The binder covers a stretch of β-strands on the protein-export protein SecB from Bacillus, together with neighbouring loops and part of the C-terminal tail. This surface mixes aromatic and aliphatic side chains with charged ones, and the binder, an 84-residue minibinder, meets it mainly with two helices. All structures and binding effects described here are predicted by computation, not measured in the laboratory.

The SecB sequence is: MKAILQFVDYKVLNTVYKHNPALDDKEFEELNPEFEVTLRLTKEDHAFIKLSIEFGDKKVQETSLYVYAQIAGLFEFESEEEISNENKKELLQVNGLAILYPYIRSLVTDLTSKGSNEGVILPTVNISEMLRNELSKEDKPFNISNQQD

The starting binder is: SDREKRAMRIFLDLLEEILEAFAEDDDDDEDIAEAAEELFDIADAMFDDPDLRSIYREYYRSDGGDPRELIEALIAALKEKLAQ

Here is the predicted structure of the unmutated complex.
Amino acid sequence: MKAILQFVDYKVLNTVYKHNPALDDKEFEELNPEFEVTLRLTKEDHAFIKLSIEFGDKKVQETSLYVYAQIAGLFEFESEEEISNENKKELLQVNGLAILYPYIRSLVTDLTSKGSNEGVILPTVNISEMLRNELSKEDKPFNISNQQD
Amino acid sequence: SDREKRAMRIFLDLLEEILEAFAEDDDDDEDIAEAAEELFDIADAMFDDPDLRSIYREYYRSDGGDPRELIEALIAALKEKLAQ
């Protein structure tokens, strides 16, 4: 039995890793991690999620580490019965983000494990809950990325 | 491949939705260009297609191009590739 939301593919769009060995490492929470999400659902049951994480000082002057990672996932809805747009949106927000989040977690750990002694493990968070208020705002039919928290 | 064609159909649909959205609103050309650039970044990663890349690079390097023309060109190129 197939799930209603199908994960078609994903790609890494951008990665940045910088390390300054002259500085002591800080705890992940001290690196001011910020997630950004863009989500789009079409009338033809197609969708994407773009997810990014950024943490640390870009110049590696205040922190020993800087990371930026961005991925995109492509999704489709498959159902023999009609599903309301509200339910499709909720499935994408909850299930789609839950599908995509482990990929960016793995990417960040891989990047940081190769450049430092200890890889960064992104926290166990409910990513859909953390971003729920931003995803519930009514906007134009096209969902434009919000660059604030 | 079959996966690549599924992805192309998704992007075609997303590009057509952008044109439809702006046909119904007096939104700023900057907003439509930003949306198209976001979708192109994903498409470039997914397809590595020289035709799509050429269309975007010409728009990106030109000053004051109409973002609707960029989207229309991308739609036309995707339709041609899906017909193959």

Each variant is built on, and compared with, the current lead, which is initially the starting binder. Replacements always refer to the binder, and target residues are marked as SecB's.

With Asp13Ser + Leu14Phe + Ile18Leu, all in the first helix, predicted affinity rises sharply. Leu14 touches SecB Thr42 and Phe48, whereas the phenylalanine ring also reaches SecB Arg40, Leu41, His46 and Ala47. Ser13 keeps a hydrogen bond to SecB His46, loses the one to Thr42, and removes a negative charge beside SecB Glu44. Leu18 rests on SecB Phe142, as isoleucine does. Broader packing at position 14 is a plausible source of the gain, although the replacements are not tested separately. All three pass into the new lead.

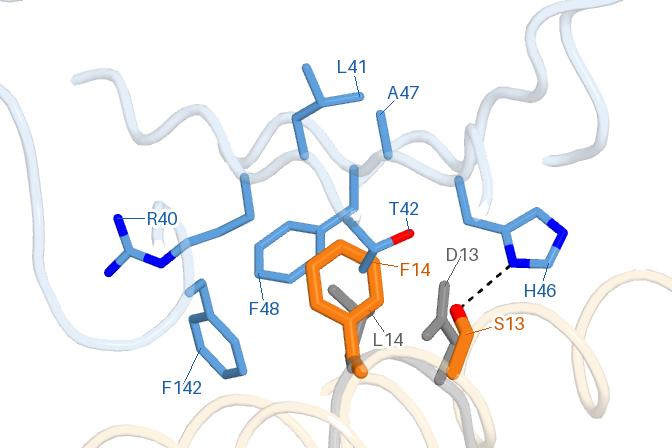
Leu14Phe and Asp13Ser near SecB Arg40, Thr42, His46 and Phe48, with old side chains in gray, new ones in orange and target residues in blue. Only one of the repeated predictions is pictured each time, with dashes for its possible hydrogen bonds; some don't hold up in repeat predictions, and the text doesn't count them.

Arg6His + Glu38Lys causes a large fall in predicted affinity, and the binder can no longer be placed reliably. In the lead, Arg6 forms a salt bridge with SecB Glu76, and Glu38 in the second helix pairs with SecB Arg40 and Lys50. Histidine is shorter than arginine and mostly neutral, while Lys38 would bring a positive charge between basic side chains. Either could explain the loss.

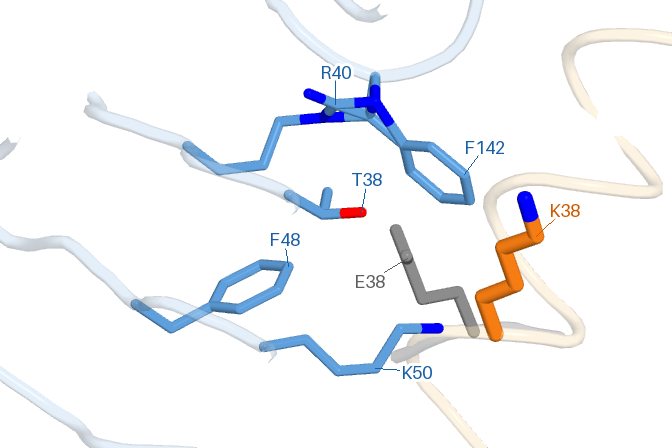
Glu38Lys with SecB Arg40, Phe48 and Lys50.

Predicted affinity also decreases steeply for Glu24Gln + Glu38Gln + Met46Pro. Gln38 hydrogen-bonds to SecB Arg40 but cannot form glutamate's salt bridges. Pro46 makes a backbone hydrogen bond to SecB Lys11, yet gives up methionine's packing against SecB Tyr10, Lys11 and Leu74 and may distort the helix. Position 24 has no lasting contact in either form. A new salt bridge from binder Asp41 to SecB Lys50 apparently does not compensate.

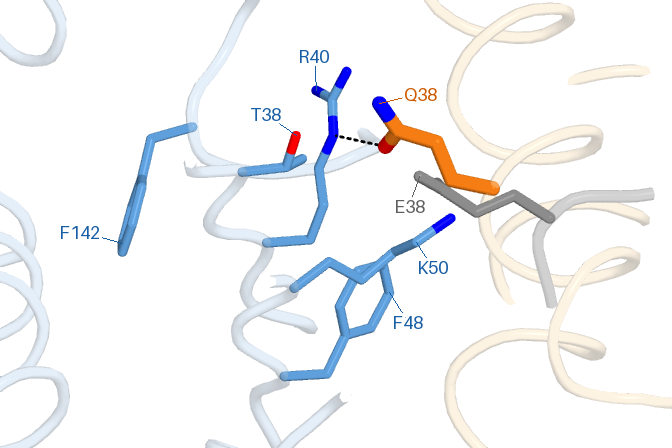
Glu38Gln with SecB Thr38, Arg40 and Lys50.

Under Ala7Glu + Phe14Tyr + Leu18Thr, predicted affinity falls far and no dependable binding mode emerges. Each replacement adds polarity near a nonpolar contact: a carboxylate by SecB Val8 and Leu74, a hydroxyl on the closely packed ring at position 14, and a small polar side chain against SecB Phe142. The cost of burying these groups is a reasonable explanation.

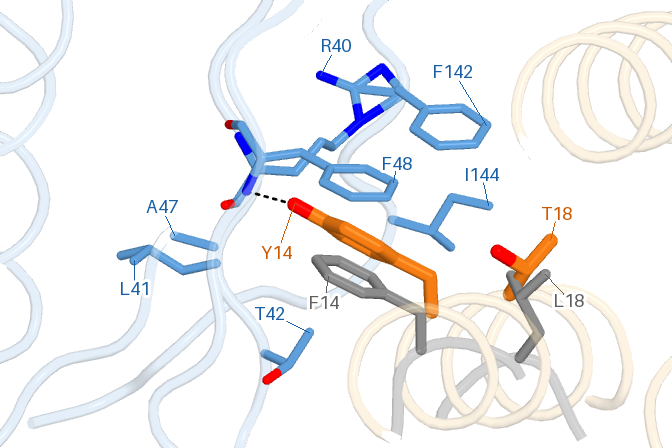
Phe14Tyr and Leu18Thr with SecB Arg40, Thr42, Phe48 and Phe142.

Ile10Val + Glu17Gln leaves predicted affinity essentially unchanged, and the lead stands. Valine keeps isoleucine's contact with SecB His46 but falls short of Val8, Leu74 and Glu76. Gln17 preserves the hydrogen bond to the backbone of SecB Lys43, an interaction that needs no charge. Binder Ser13 gains a hydrogen bond to SecB Thr42, which may offset some lost packing.

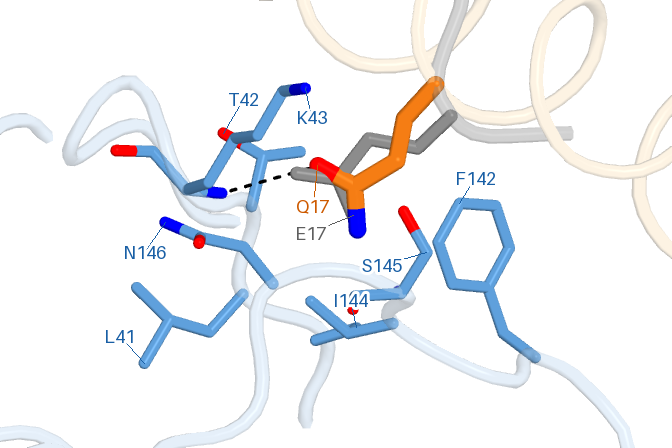
Glu17Gln with SecB Thr42, Lys43 and Phe142.

For Asp27Met + Ala35Ile + Leu39Ile, predicted affinity holds about level, so none is retained. Ile35 lies against SecB Arg40 and Ile144 in place of alanine's contact with Phe142, while Ile39 only grazes SecB Phe48, on which leucine packs. Met27, in the binder loop, merely brushes SecB Ile144. Gains and losses may simply cancel.

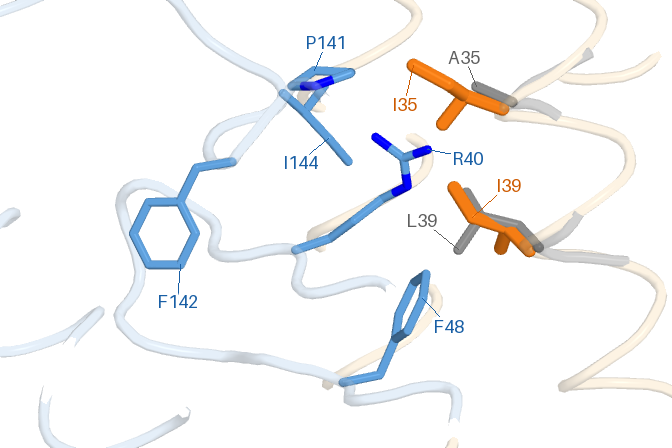
Ala35Ile and Leu39Ile with SecB Arg40, Phe48, Phe142 and Ile144.

Phe14Asn + Asp27Ser brings a large decrease in predicted affinity. Asparagine touches only SecB Thr42 and Phe48, surrendering the wider area covered by the ring. Since neither aspartate nor serine at position 27 engages the target steadily, the loss most likely comes from position 14, which appears to need a large nonpolar side chain.

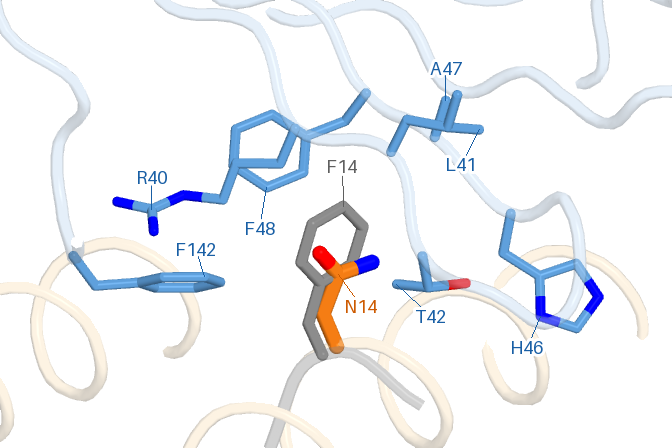
Phe14Asn with SecB Arg40, Thr42, His46 and Phe48.

Predicted affinity falls with Ile10Ser + Glu20Lys, though less severely. Ser10 hydrogen-bonds to SecB His46 but leaves Val8, Leu74 and Glu76, and binder Ser13 trades its own bond to SecB His46 for bonds to Thr42 and Glu44. Lys20 loses glutamate's faint contact with SecB Lys43. Because valine at position 10 sheds the same packing in a variant of unchanged predicted affinity, serine's polarity or the charge reversal is the likelier cause.

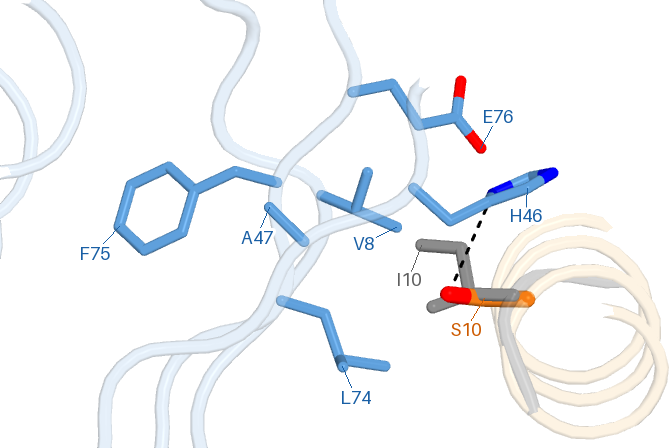
Ile10Ser with SecB Val8, His46, Leu74 and Glu76.

Glu17Asp + Glu20Asp + Asp27Glu decreases predicted affinity. The contacts do not explain this: Asp17 keeps glutamate's interactions with SecB Thr42 and Lys43, Asp20 gains a salt bridge to SecB Lys43, and position 27 remains unengaged. One possibility is that aspartate, a poorer helix former than glutamate, destabilizes the first helix.

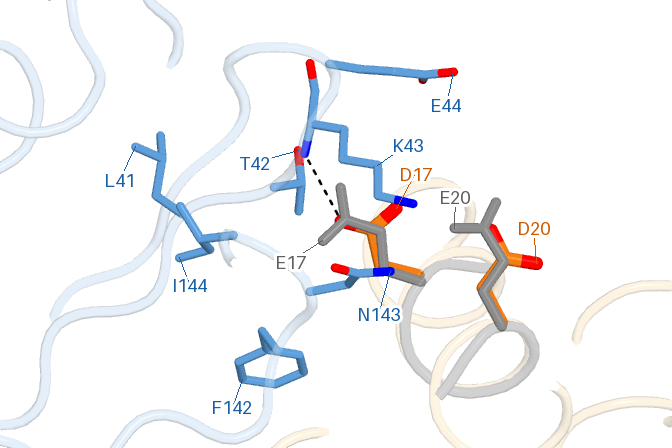
Glu17Asp and Glu20Asp with SecB Thr42, Lys43 and Glu44.

With Ala21Ile + Asp27Met, predicted affinity increases, and this variant becomes the current lead. Neither original residue holds a steady contact, but both new side chains pack against SecB Pro141, and binder Glu17 now reaches SecB Phe142. Together they seem to give the tail a nonpolar surface to rest on. Met27 brings no net gain in its earlier combination, so its value may depend on its neighbours.

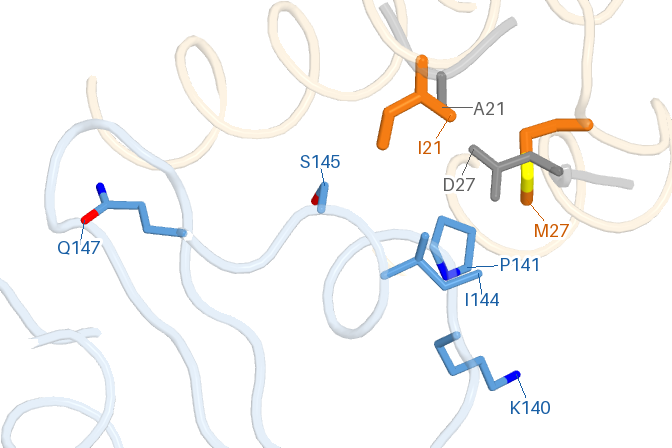
Asp27Met and Ala21Ile with SecB Lys140, Pro141 and Ile144.

A steep fall in predicted affinity follows Arg6Trp + Ala35Ile + Leu39Lys, leaving the binder's position uncertain. Tryptophan cannot reproduce the salt bridge from Arg6 to SecB Glu76, and lysine puts a charge where Leu39 lies against SecB Phe48 and Phe142. These are the stronger suspects, as Ile35 is tolerated earlier, although it now replaces an alanine that touches SecB Pro141.

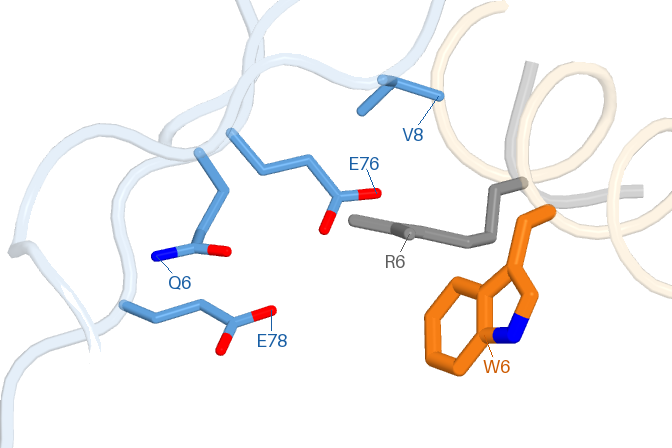
Arg6Trp, with the variant superimposed on the lead's pose, near SecB Val8, Glu76 and Glu78.

For Ser13Arg + Glu17Gln + Leu18Phe, predicted affinity decreases greatly and the modelled complex is unreliable. Arginine may be too long for the space that Ser13 occupies beside SecB Glu44 and His46, and phenylalanine may crowd SecB Phe142 where Leu18 fits. Gln17 is less suspect, having preserved the backbone hydrogen bond to SecB Lys43 before.

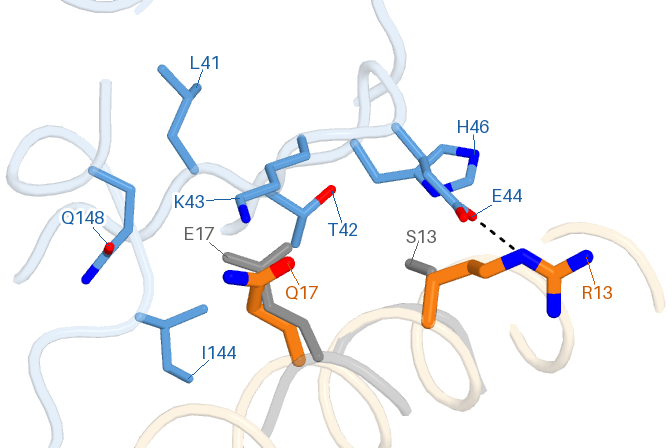
Glu17Gln and Ser13Arg with SecB Thr42, Lys43, Glu44 and His46.

Asp26Thr + Ala43Met + Asp63Gly increases predicted affinity, and all three replacements join the lead. None of these positions, two in loops and one in the second helix, contacts SecB steadily before or after. Elsewhere, binder Ser13 gains a hydrogen bond to SecB Thr42 and binder Met46 leaves SecB Asp9. These shifts hardly account for the result, which may reflect the binder's own fold or its reduced negative charge.

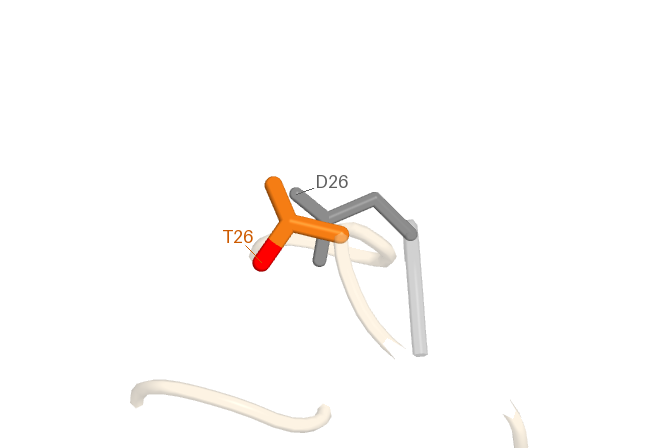
Asp26Thr, with no SecB residue close enough to be drawn.

Predicted affinity falls markedly for Ala7Leu + Leu18Lys + Asp41Asn. Lys18 abandons leucine's packing on SecB Pro141 and Phe142 and sits near the like charge of SecB Arg40, while binder Ser13 loses its hydrogen bond to SecB Thr42. Leu7 only skims SecB Val8 and Leu74, as alanine does, and Asn41 just reaches SecB Leu13, so position 18 is the probable cause.

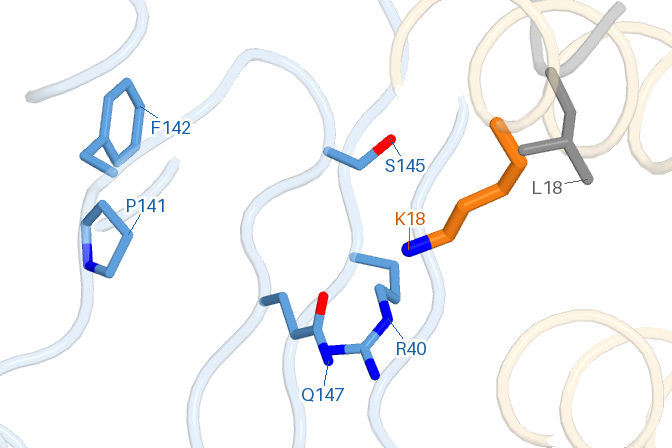
Leu18Lys with SecB Arg40, Pro141 and Phe142.

Arg3Lys + Ile10Lys + Leu39Trp produces a large decrease in predicted affinity, with no trustworthy placement of the binder. Lys3 could in principle keep arginine's salt bridge to SecB Asp9. Lys10, however, would set a charge among SecB Val8, His46 and Leu74, and tryptophan may overfill the space that Leu39 takes against SecB Phe48.

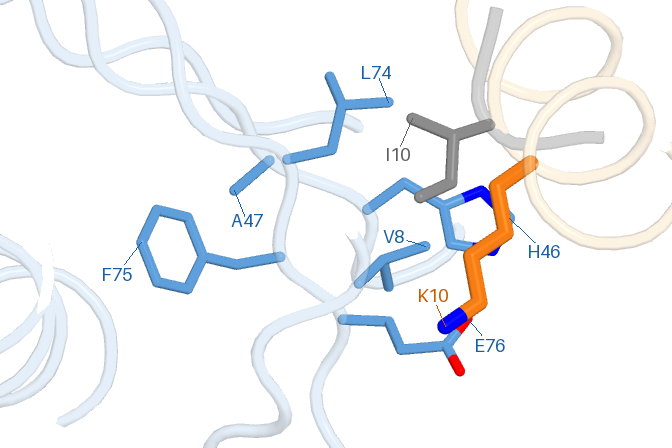
Ile10Lys, with the variant superimposed on the lead's pose, near SecB Val8, His46 and Leu74.

With Arg3Met + Phe11Ala + Leu18Asp, predicted affinity falls substantially. Met3 loses the salt bridge to SecB Asp9, and Ala11 no longer reaches SecB Leu74. Asp18 forms a salt bridge with SecB Arg40 but gives up SecB Pro141 and Phe142, and binder Phe14 also loses touch with SecB Leu41 and Phe142. Both charges at position 18 thus accompany a loss, suggesting that nonpolar packing matters more there, though other replacements contribute to each result.

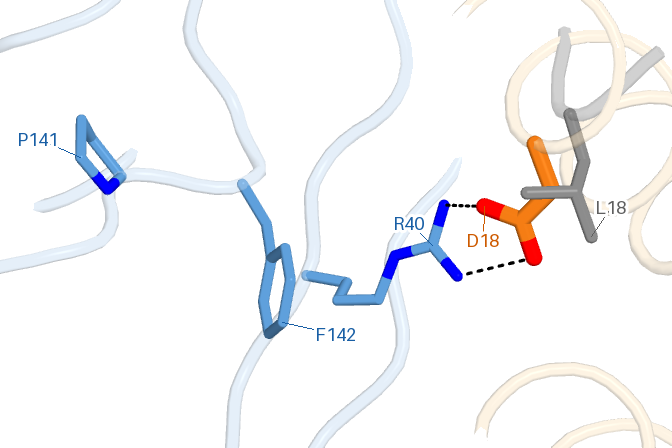
Leu18Asp with SecB Arg40, Pro141 and Phe142.

The best design overall carries Asp13Ser + Leu14Phe + Ile18Leu + Ala21Ile + Asp26Thr + Asp27Met + Ala43Met + Asp63Gly. Its predicted affinity is far above that of the starting binder, and its interface is modelled with confidence.

Its sequence is: SDREKRAMRIFLSFLEELLEIFAEDTMDDEDIAEAAEELFDIMDAMFDDPDLRSIYREYYRSGGGDPRELIEALIAALKEKLAQ

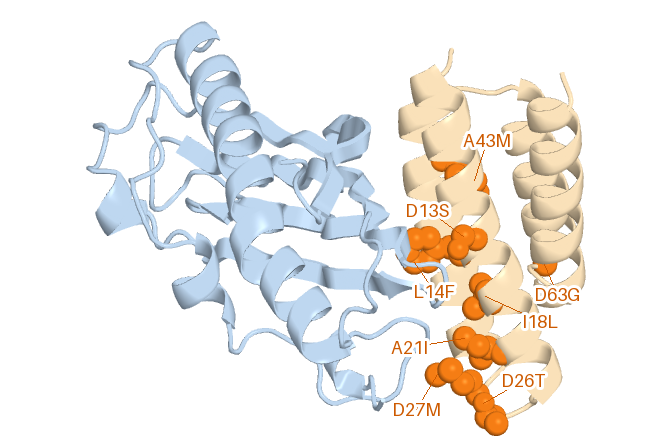
The final complex, with SecB in pale blue, the binder in pale orange and side chains that differ from the start as orange spheres.

The predictions favor a nonpolar centre with matched charges around it. Phenylalanine at binder position 14 covers the SecB surface around Thr42, His46 and Phe48, while Leu18 and Met27 hold the tail near SecB Pro141. Ile21 arrives with Met27 but keeps no steady contact in the final model. Nonpolar side chains at binder positions 10, 11, 39, 42 and 46 cover the strands around SecB Phe48, Ala72 and Leu74. Position 13 suits a small hydrogen-bonding residue, and position 17 takes glutamate or glutamine to reach the backbone of SecB Lys43. At the edges, the favored designs keep binder Arg3 and Arg6 opposite SecB Asp9 and Glu76, and binder Glu38 between SecB Arg40 and Lys50.

Although every variant combines several replacements, the predictions consistently disfavor those that remove these charge pairs, put polar or charged groups at positions 10, 14, 18 or 39, add much bulk at 13, 18 or 39, or place proline at 46.